# A minibinder for an RNA polymerase sigma-70 factor

The target is an RNA polymerase sigma-70 factor from Bacteroidota.

Target sequence: MDLALAIKYGDEAAFEQVYQQFRRKGYYYFLRKTNSAEDAKDLLQTTFLRLWQYRHIINPDFSIDNQLFYIARTVLIDHIRKANRQEEISLTVHAGLQRKEEENFQAMEFDVRRRVEVILGTMPELRSKVFRLHKIEGYSYKEIAQLLEISEKSVDNHLSKALRKLREDLSLPLFLILLFFK

Starting binder: SYLEAWWLLLFIMPMMQEQVEKEKDPNSPQVLVFNMYQQFMQALQQGADEEELERIRDEAIKVVEENAPPSDKEVLKHVAEELYQIFKEVYNQ

Co-folded model of the target and the binder:
């Protein structure tokens, strides 16, 4: 059984196993960012308390390590703001998580593209074509109107209805992936 | 559920920052949504109560109505409402 799925359903042994697998790299992650062994231990504990507290919302389709590092990043940012530090947190945290995040994001993006094609297939052909031309290929309203021999108002109407359908049929995070990436 | 969406947002939104920084149009849907998310996140991290989260949602809706591309206005106002629900649920945990 995947450790993420086991923790989601309250398996304390799986939680302990993930803690033991992550604690050293999590500790050194926080130690490097805070230069404080005391703070690093605190932040690591907070990270795992939040993982357990929110275990019911763990997504087993994504790496437990990736979800843990996102929790750790949030805990670090909160700590730095409480300490009134003005350092550029994003440069340091971004470097530490970038490769793992990119691999997991690529899988999500592929899944979103598959789902979007299914949903577009449920729309009138003209509407799905308008959506693809504008949101995927970057054509303006005017260009689409000219290409498809329809008014710009009709282009706007089709886009609005396509976006509404996609929003209705995708969860918010998946819709946001669609919005940000082609 | 809203809490499941919360974990996915924590995963995806930091990856959007680089794309938002390259975006020249401050009123693009991507910039508007990222700014909403940042305002909600900052408020949550500062211990804002539910009333402040409501104020952030209402301001985000106003910004979208005034600035978003026409075809995106309805859906982005819906996004603002859903972000509010997600952050409210996290606040109440």

Every structure and binding outcome here is predicted by computation, and none is measured.

## Binder helices 1 and 4

Q: In the starting design, the first reference, binder Met13 only grazes target Leu176 and Phe180. Does M13G weaken predicted binding?

A: No, it strengthens it, and this variant becomes the reference. Gly13 has no steady contact, but the binder shifts, bringing its Met15 against target Phe181 and its Gln30 against target Leu179. Other packing is lost, so the contacts do not clearly explain the gain.

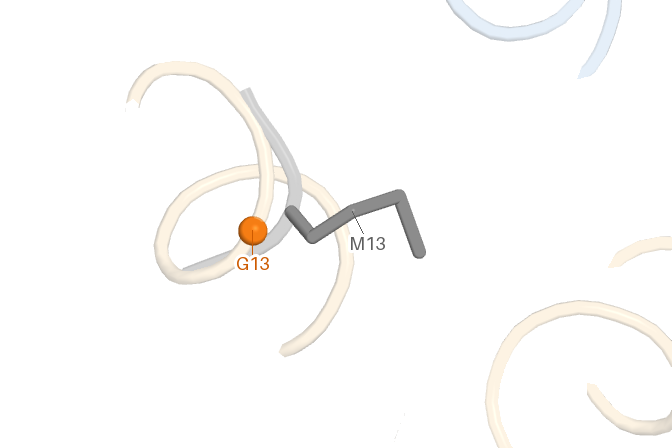
M13G, with the old binder overlaid on the new pose, the old side chain gray and the new residue orange; target residues, blue in close-ups, are too distant to appear here. Dashes in these pictures mark polar contacts in a single prediction; some don't hold up in repeat predictions, and the text doesn't count them.

Q: Binder Met15 rests against target Phe105 and Phe181. Is M15F a neutral change for binding?

A: Yes, it is predicted to be about neutral, and the reference stands. Phe15 keeps target Phe105 and trades Phe181 for Phe180, suggesting that either hydrophobic side chain suits this aromatic patch.

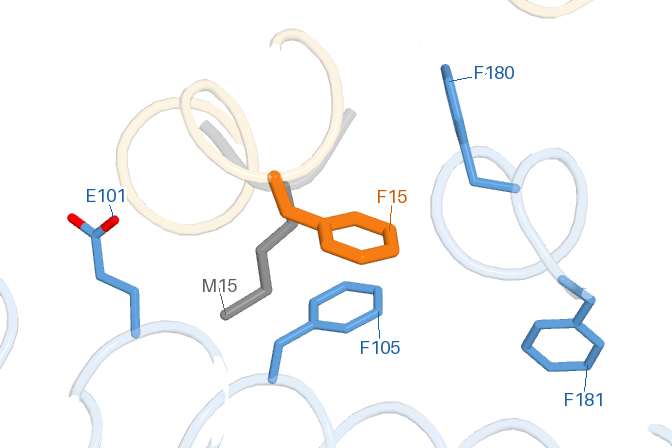
M15F with target Glu101, Phe105, Phe180 and Phe181.

Q: On helix 4, binder His78 lies against target Arg167. What is the call on H78D: keep, cut or indifferent?

A: Keep; predicted binding improves, giving a new reference. Asp78 forms a salt bridge with target Arg167, and a negative carboxylate probably suits that positive side chain better than a mostly neutral histidine does. The pose also shifts, adding contacts with target Tyr54 and Gln67 that may contribute.

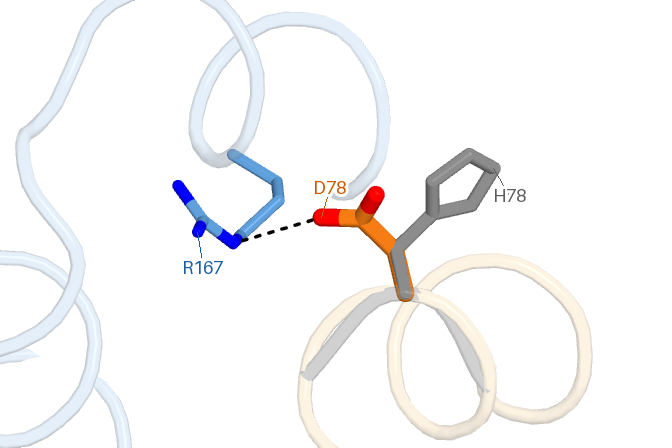
H78D with target Arg167, the old binder overlaid on the new pose.

Q: Binder Trp6 touches target Ile57, binder Met15 meets target Phe105 and Phe181, and binder Tyr91 has no steady contact. Would binding be better or worse after W6F, M15F and Y91A?

A: Better, by prediction, and all three enter the reference. Phe6 still touches target Ile57, Phe15 meets target Phe105 and Phe180, and Ala91 stays unengaged. M15F alone is about neutral in the earlier round, which hints at a role for the other two, but the contacts offer no clear reason.

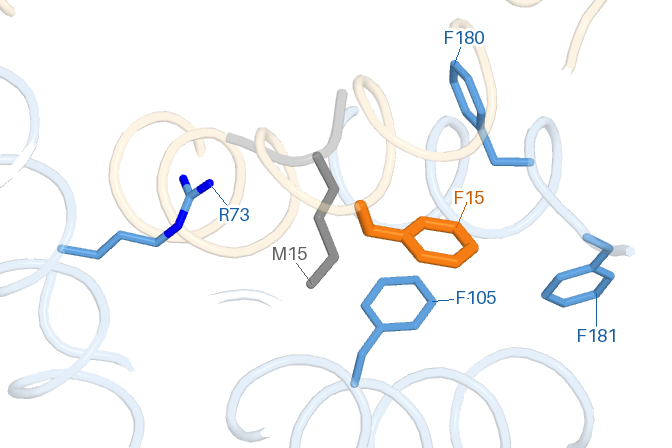
M15F with target Arg73, Phe105, Phe180 and Phe181.

## Around target Arg167 and Leu172

Q: Binder Glu18 sits near the like-charged target Glu102, and binder Asp72 brushes target Leu163. Binder Glu82 forms a salt bridge with target Arg167 and touches Leu172. Do E18M, D72E and E82I improve, impair or maintain binding?

A: They are predicted to impair it, so none is kept. Met18 packs against target Gln98 and Glu101, and Glu72 against target Leu163. Ile82 retains target Leu172 but cannot form the salt bridge. That loss may outweigh the relief of repulsion at position 18, though this round does not isolate it.

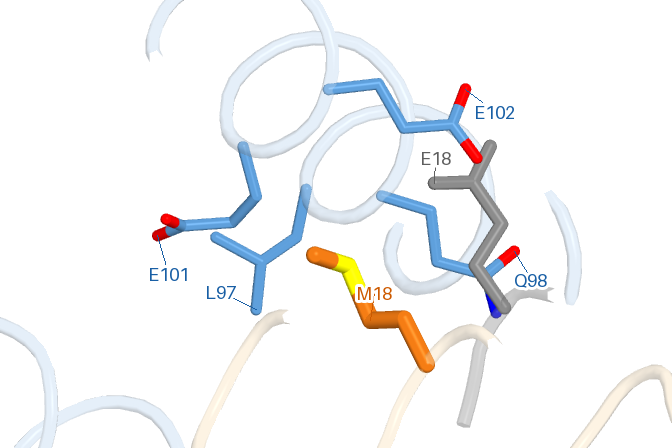
E18M with target Leu97, Gln98, Glu101 and Glu102.

Q: Binder Val79 nestles against target Leu172 and Phe175. V79W: keep or toss?

A: Toss; predicted binding is far worse. The variant cannot be placed reliably on the target, so its contacts are unknown. The likely trouble is that tryptophan's double ring does not fit a space that suits valine.

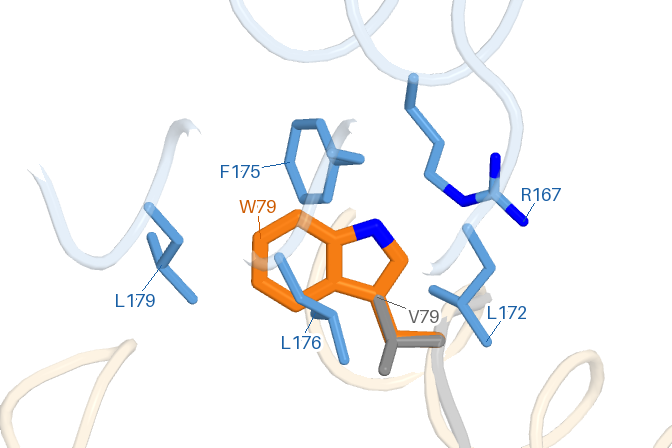
V79W overlaid on the earlier design's pose, with target Arg167, Leu172, Phe175, Leu176 and Leu179.

Q: Binder Val75 contacts target Leu163 and Phe175, binder Glu82 engages target Arg167 and Leu172, and binder Ile86 just reaches that leucine. Do V75I, E82D and I86N make a weaker binder?

A: Yes, weaker in the prediction, and the reference stays. Ile75 exchanges target Leu163 for Arg167, while Asp82 and Asn86 keep the old partners. The binder shifts, and its Ser71 loses a backbone hydrogen bond to target Asp156 and packing with Leu159. Extra bulk at 75 or shorter reach at 82 may unseat helix 4, but the changes cannot be separated.

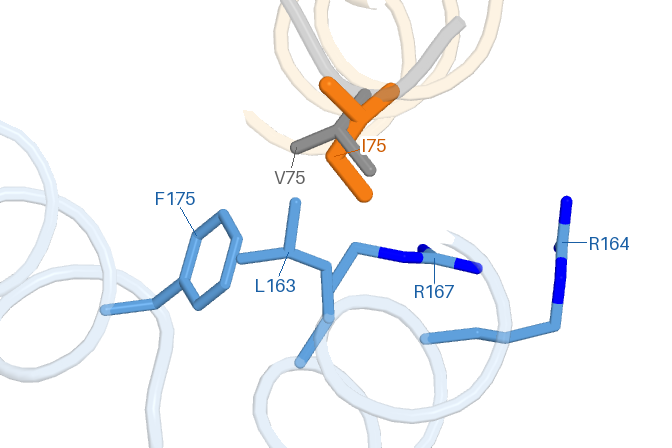
V75I with target Leu163, Arg164, Arg167 and Phe175.

## Target Phe105 and the C-terminal hydrophobic stretch

Q: Binder Glu4 has no steady contact, binder Phe15 meets target Phe105 and Phe180, and binder Val33, on helix 2, touches target Leu176 and Leu179. Are E4D, F15M and V33I neutral together?

A: No, they are predicted to be detrimental and are dropped. Asp4 hydrogen-bonds to target Ser90 but sits near the target's own Asp78. Met15 trades target Phe180 for Phe181, Ile33 trades target Leu179 for Phe180, and binder Val20 loses its hold on target Phe180. Charge repulsion or rearranged packing could be responsible.

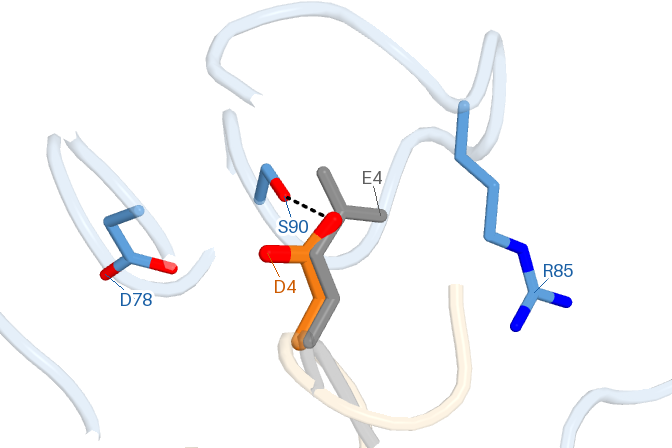
E4D with target Asp78, Arg85 and Ser90, the old binder overlaid on the new pose.

Q: Binder Phe15 still lies against target Phe105 and Phe180. What is the call on F15L: keep, cut or indifferent?

A: Indifferent; predicted binding is about flat, so Phe15 stays. Leu15 packs with target Phe105 and Phe181, as methionine does. The position seems content with a sizeable hydrophobic side chain, aromatic or not.

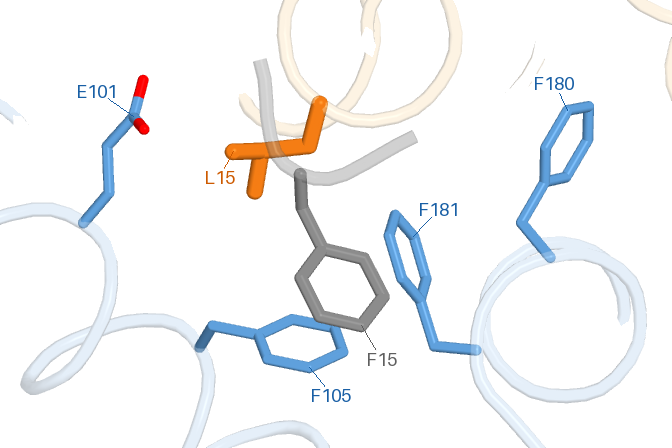
F15L with target Glu101, Phe105, Phe180 and Phe181.

Q: Binder Glu82 pairs with target Arg167 and leans on Leu172. Would binding be better or worse after E82W?

A: Far worse, as modelled, and Glu82 remains. Trp82 reaches target Leu172, Pro173 and Leu176, but the salt bridge is gone. Binder Met16 and Val33 both lose target Leu176, and Val33 also loses target Leu179. The large ring probably sacrifices a charge pair while displacing existing packing.

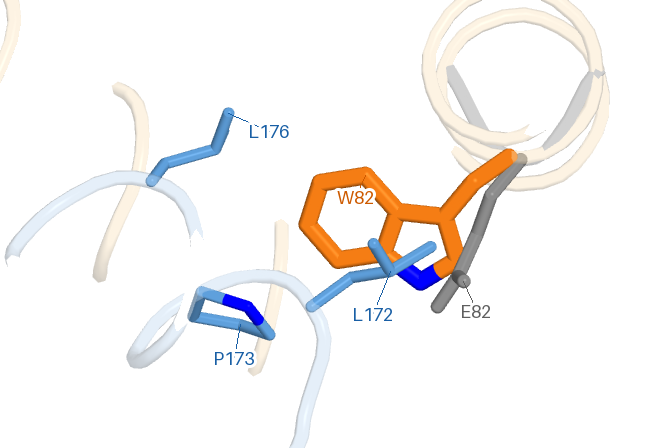
E82W with target Leu172, Pro173 and Leu176, the old binder overlaid on the new pose.

Q: Next door, binder Leu83 also touches target Leu172. Does L83F improve, impair or maintain binding?

A: It is expected to roughly maintain it, leaving the reference unchanged. Phe83 keeps target Leu172 and adds Leu176. There appears to be room for a ring here, with little reward for the added contact.

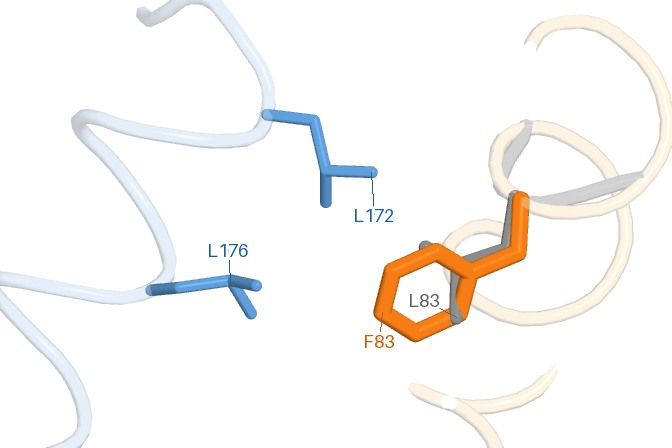
L83F with target Leu172 and Leu176, the old binder overlaid on the new pose.

Q: Binder Ile12, on helix 1, sits against target Pro173 and Ile177. I12Q: keep or toss?

A: Toss; computed binding worsens. Gln12 keeps both partners and hydrogen-bonds to the backbone of target Pro173, while binder Met16 loses target Leu176. The new bond probably fails to repay the cost of moving a polar amide from water into hydrophobic surroundings.

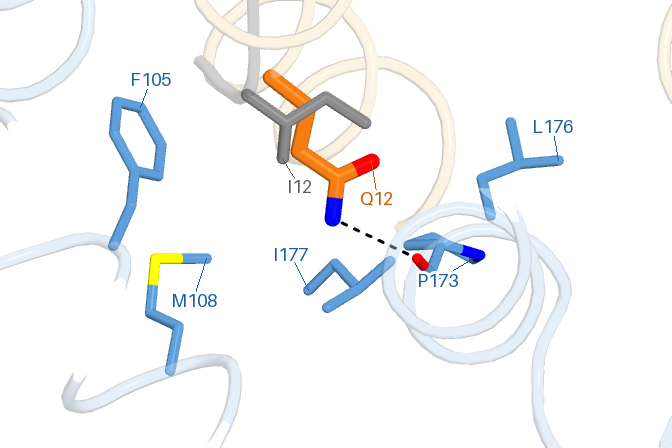
I12Q with target Phe105, Met108, Pro173, Leu176 and Ile177.

## The rim and the hydrophobic centre

Q: Binder Trp7 packs against target Ile57 and Ile71, binder Leu10 skims target Thr74, and binder Gly13 has no steady contact. Do W7P, L10V and G13M make a weaker binder?

A: No, a stronger one is predicted, and it becomes the reference. Pro7 and Val10 make no lasting contact, and Met13 grazes target Leu176. In the shifted pose, binder Phe11 gains target Glu101 and Phe105, and binder Met16 gains target Ile177. Helix 1 may settle better with less bulk near its start, though no single change can be credited. Methionine's return at 13 suggests that glycine's earlier advantage depends on context or is outweighed here.

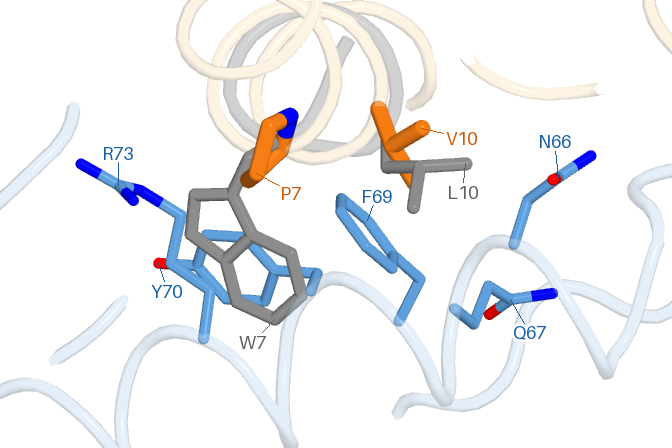
W7P and L10V with target Asn66, Gln67, Phe69, Tyr70 and Arg73, the old binder overlaid on the new pose.

Q: Binder Gln38 and Leu44 have no steady contacts, while binder Val79 rests on target Leu172 and Phe175. Are Q38L, L44H and V79D neutral for binding?

A: No, the prediction is detrimental, and the reference holds. Leu38 and His44 stay unengaged. Asp79 forms a salt bridge with target Arg167 and keeps Leu172, but loses Phe175. A charge in this hydrophobic site is the likeliest cause, although V79D is not tested alone.

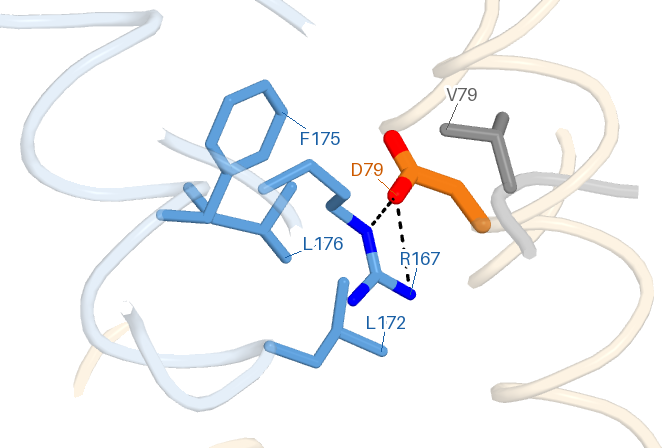
V79D with target Arg167, Leu172, Phe175 and Leu176.

Q: Binder Gln45, on helix 2, has no consistent target partner. Is Q45S one to keep, cut or treat with indifference?

A: Indifference fits; modelled binding is about level, and Gln45 stays. Ser45 also lacks a partner, which probably explains why the swap matters little.

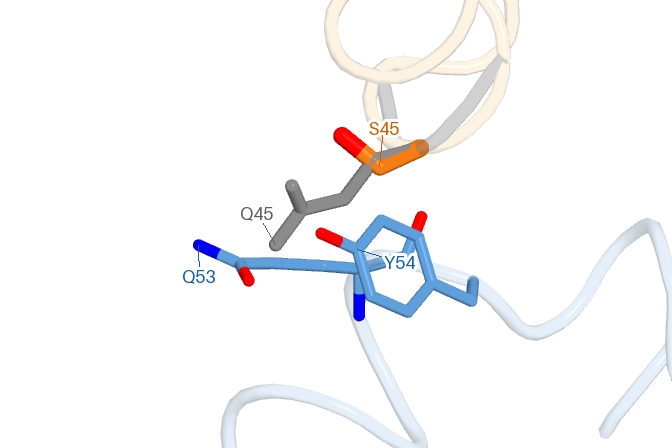
Q45S with target Gln53 and Tyr54, the old binder overlaid on the new pose.

Q: Binder Val10 has no steady contact, binder Met16 touches target Ile177 and Phe180, and binder Pro29 meets target Leu179. Would binding be better or worse after V10L, M16L and P29A?

A: Neither; it is predicted to be similar, so the reference stands. Leu10 and Ala29 make no lasting contact, Leu16 packs with target Phe105, Leu176 and Phe180, and binder Leu9 picks up target Pro173. Hydrophobic gains and losses plausibly cancel.

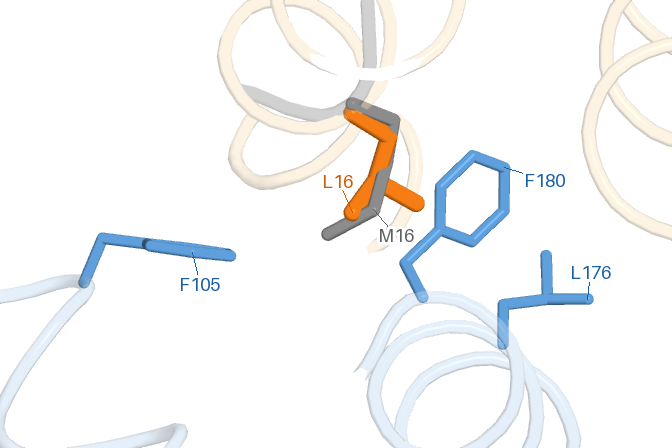
M16L with target Phe105, Leu176 and Phe180, the old binder overlaid on the new pose.

## The whole interface

The best design comes from the round with W7P, L10V and G13M, and is predicted to bind far better than the start. It differs from the start by W6F, W7P, L10V, M15F, H78D and Y91A.

Final binder: SYLEAFPLLVFIMPFMQEQVEKEKDPNSPQVLVFNMYQQFMQALQQGADEEELERIRDEAIKVVEENAPPSDKEVLKDVAEELYQIFKEVANQ

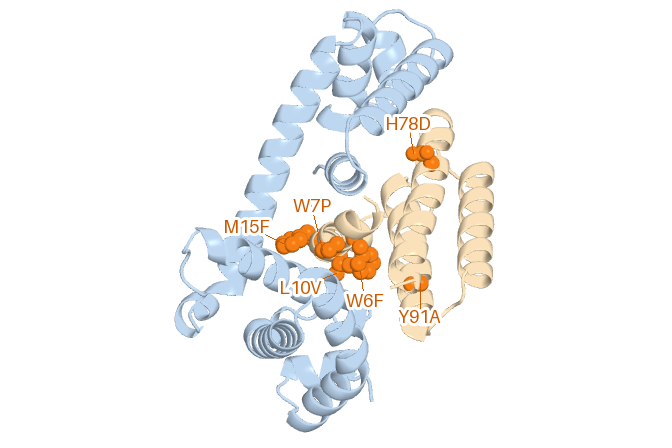
The final complex, with the target pale blue, the binder pale orange and side chains that differ from the start as orange spheres.

The predictions favor a hydrophobic face bordered by acidic residues. On binder helix 1, Phe11, Ile12, Phe15 and Met16 cover target Phe105, Met108, Pro173, Ile177 and Phe180. Position 12 prefers isoleucine to polar glutamine, while 15 accepts methionine, leucine or phenylalanine. On helix 2, binder Val33 meets target Leu176 and Leu179, and binder Gln30 hydrogen-bonds to the latter's backbone.

On helix 4, the predictions favor compact valines at binder positions 75 and 79 against target Phe175, and leucine or phenylalanine at 83 against target Leu172. They also favor binder Asp78 and Glu82 pairing with target Arg167. Binder Asp72 and Glu74 add salt bridges to target Lys135 and Arg164, and binder Ser71 hydrogen-bonds to target Tyr141 and Asp156.

The clearest thing to avoid is tryptophan at binder position 79 or 82. Combined changes also caution against a charge at 79, and against shortening or removing the acid at 82. An added hydrogen bond or salt bridge is not expected to help when it puts a polar group where this target offers hydrophobic packing.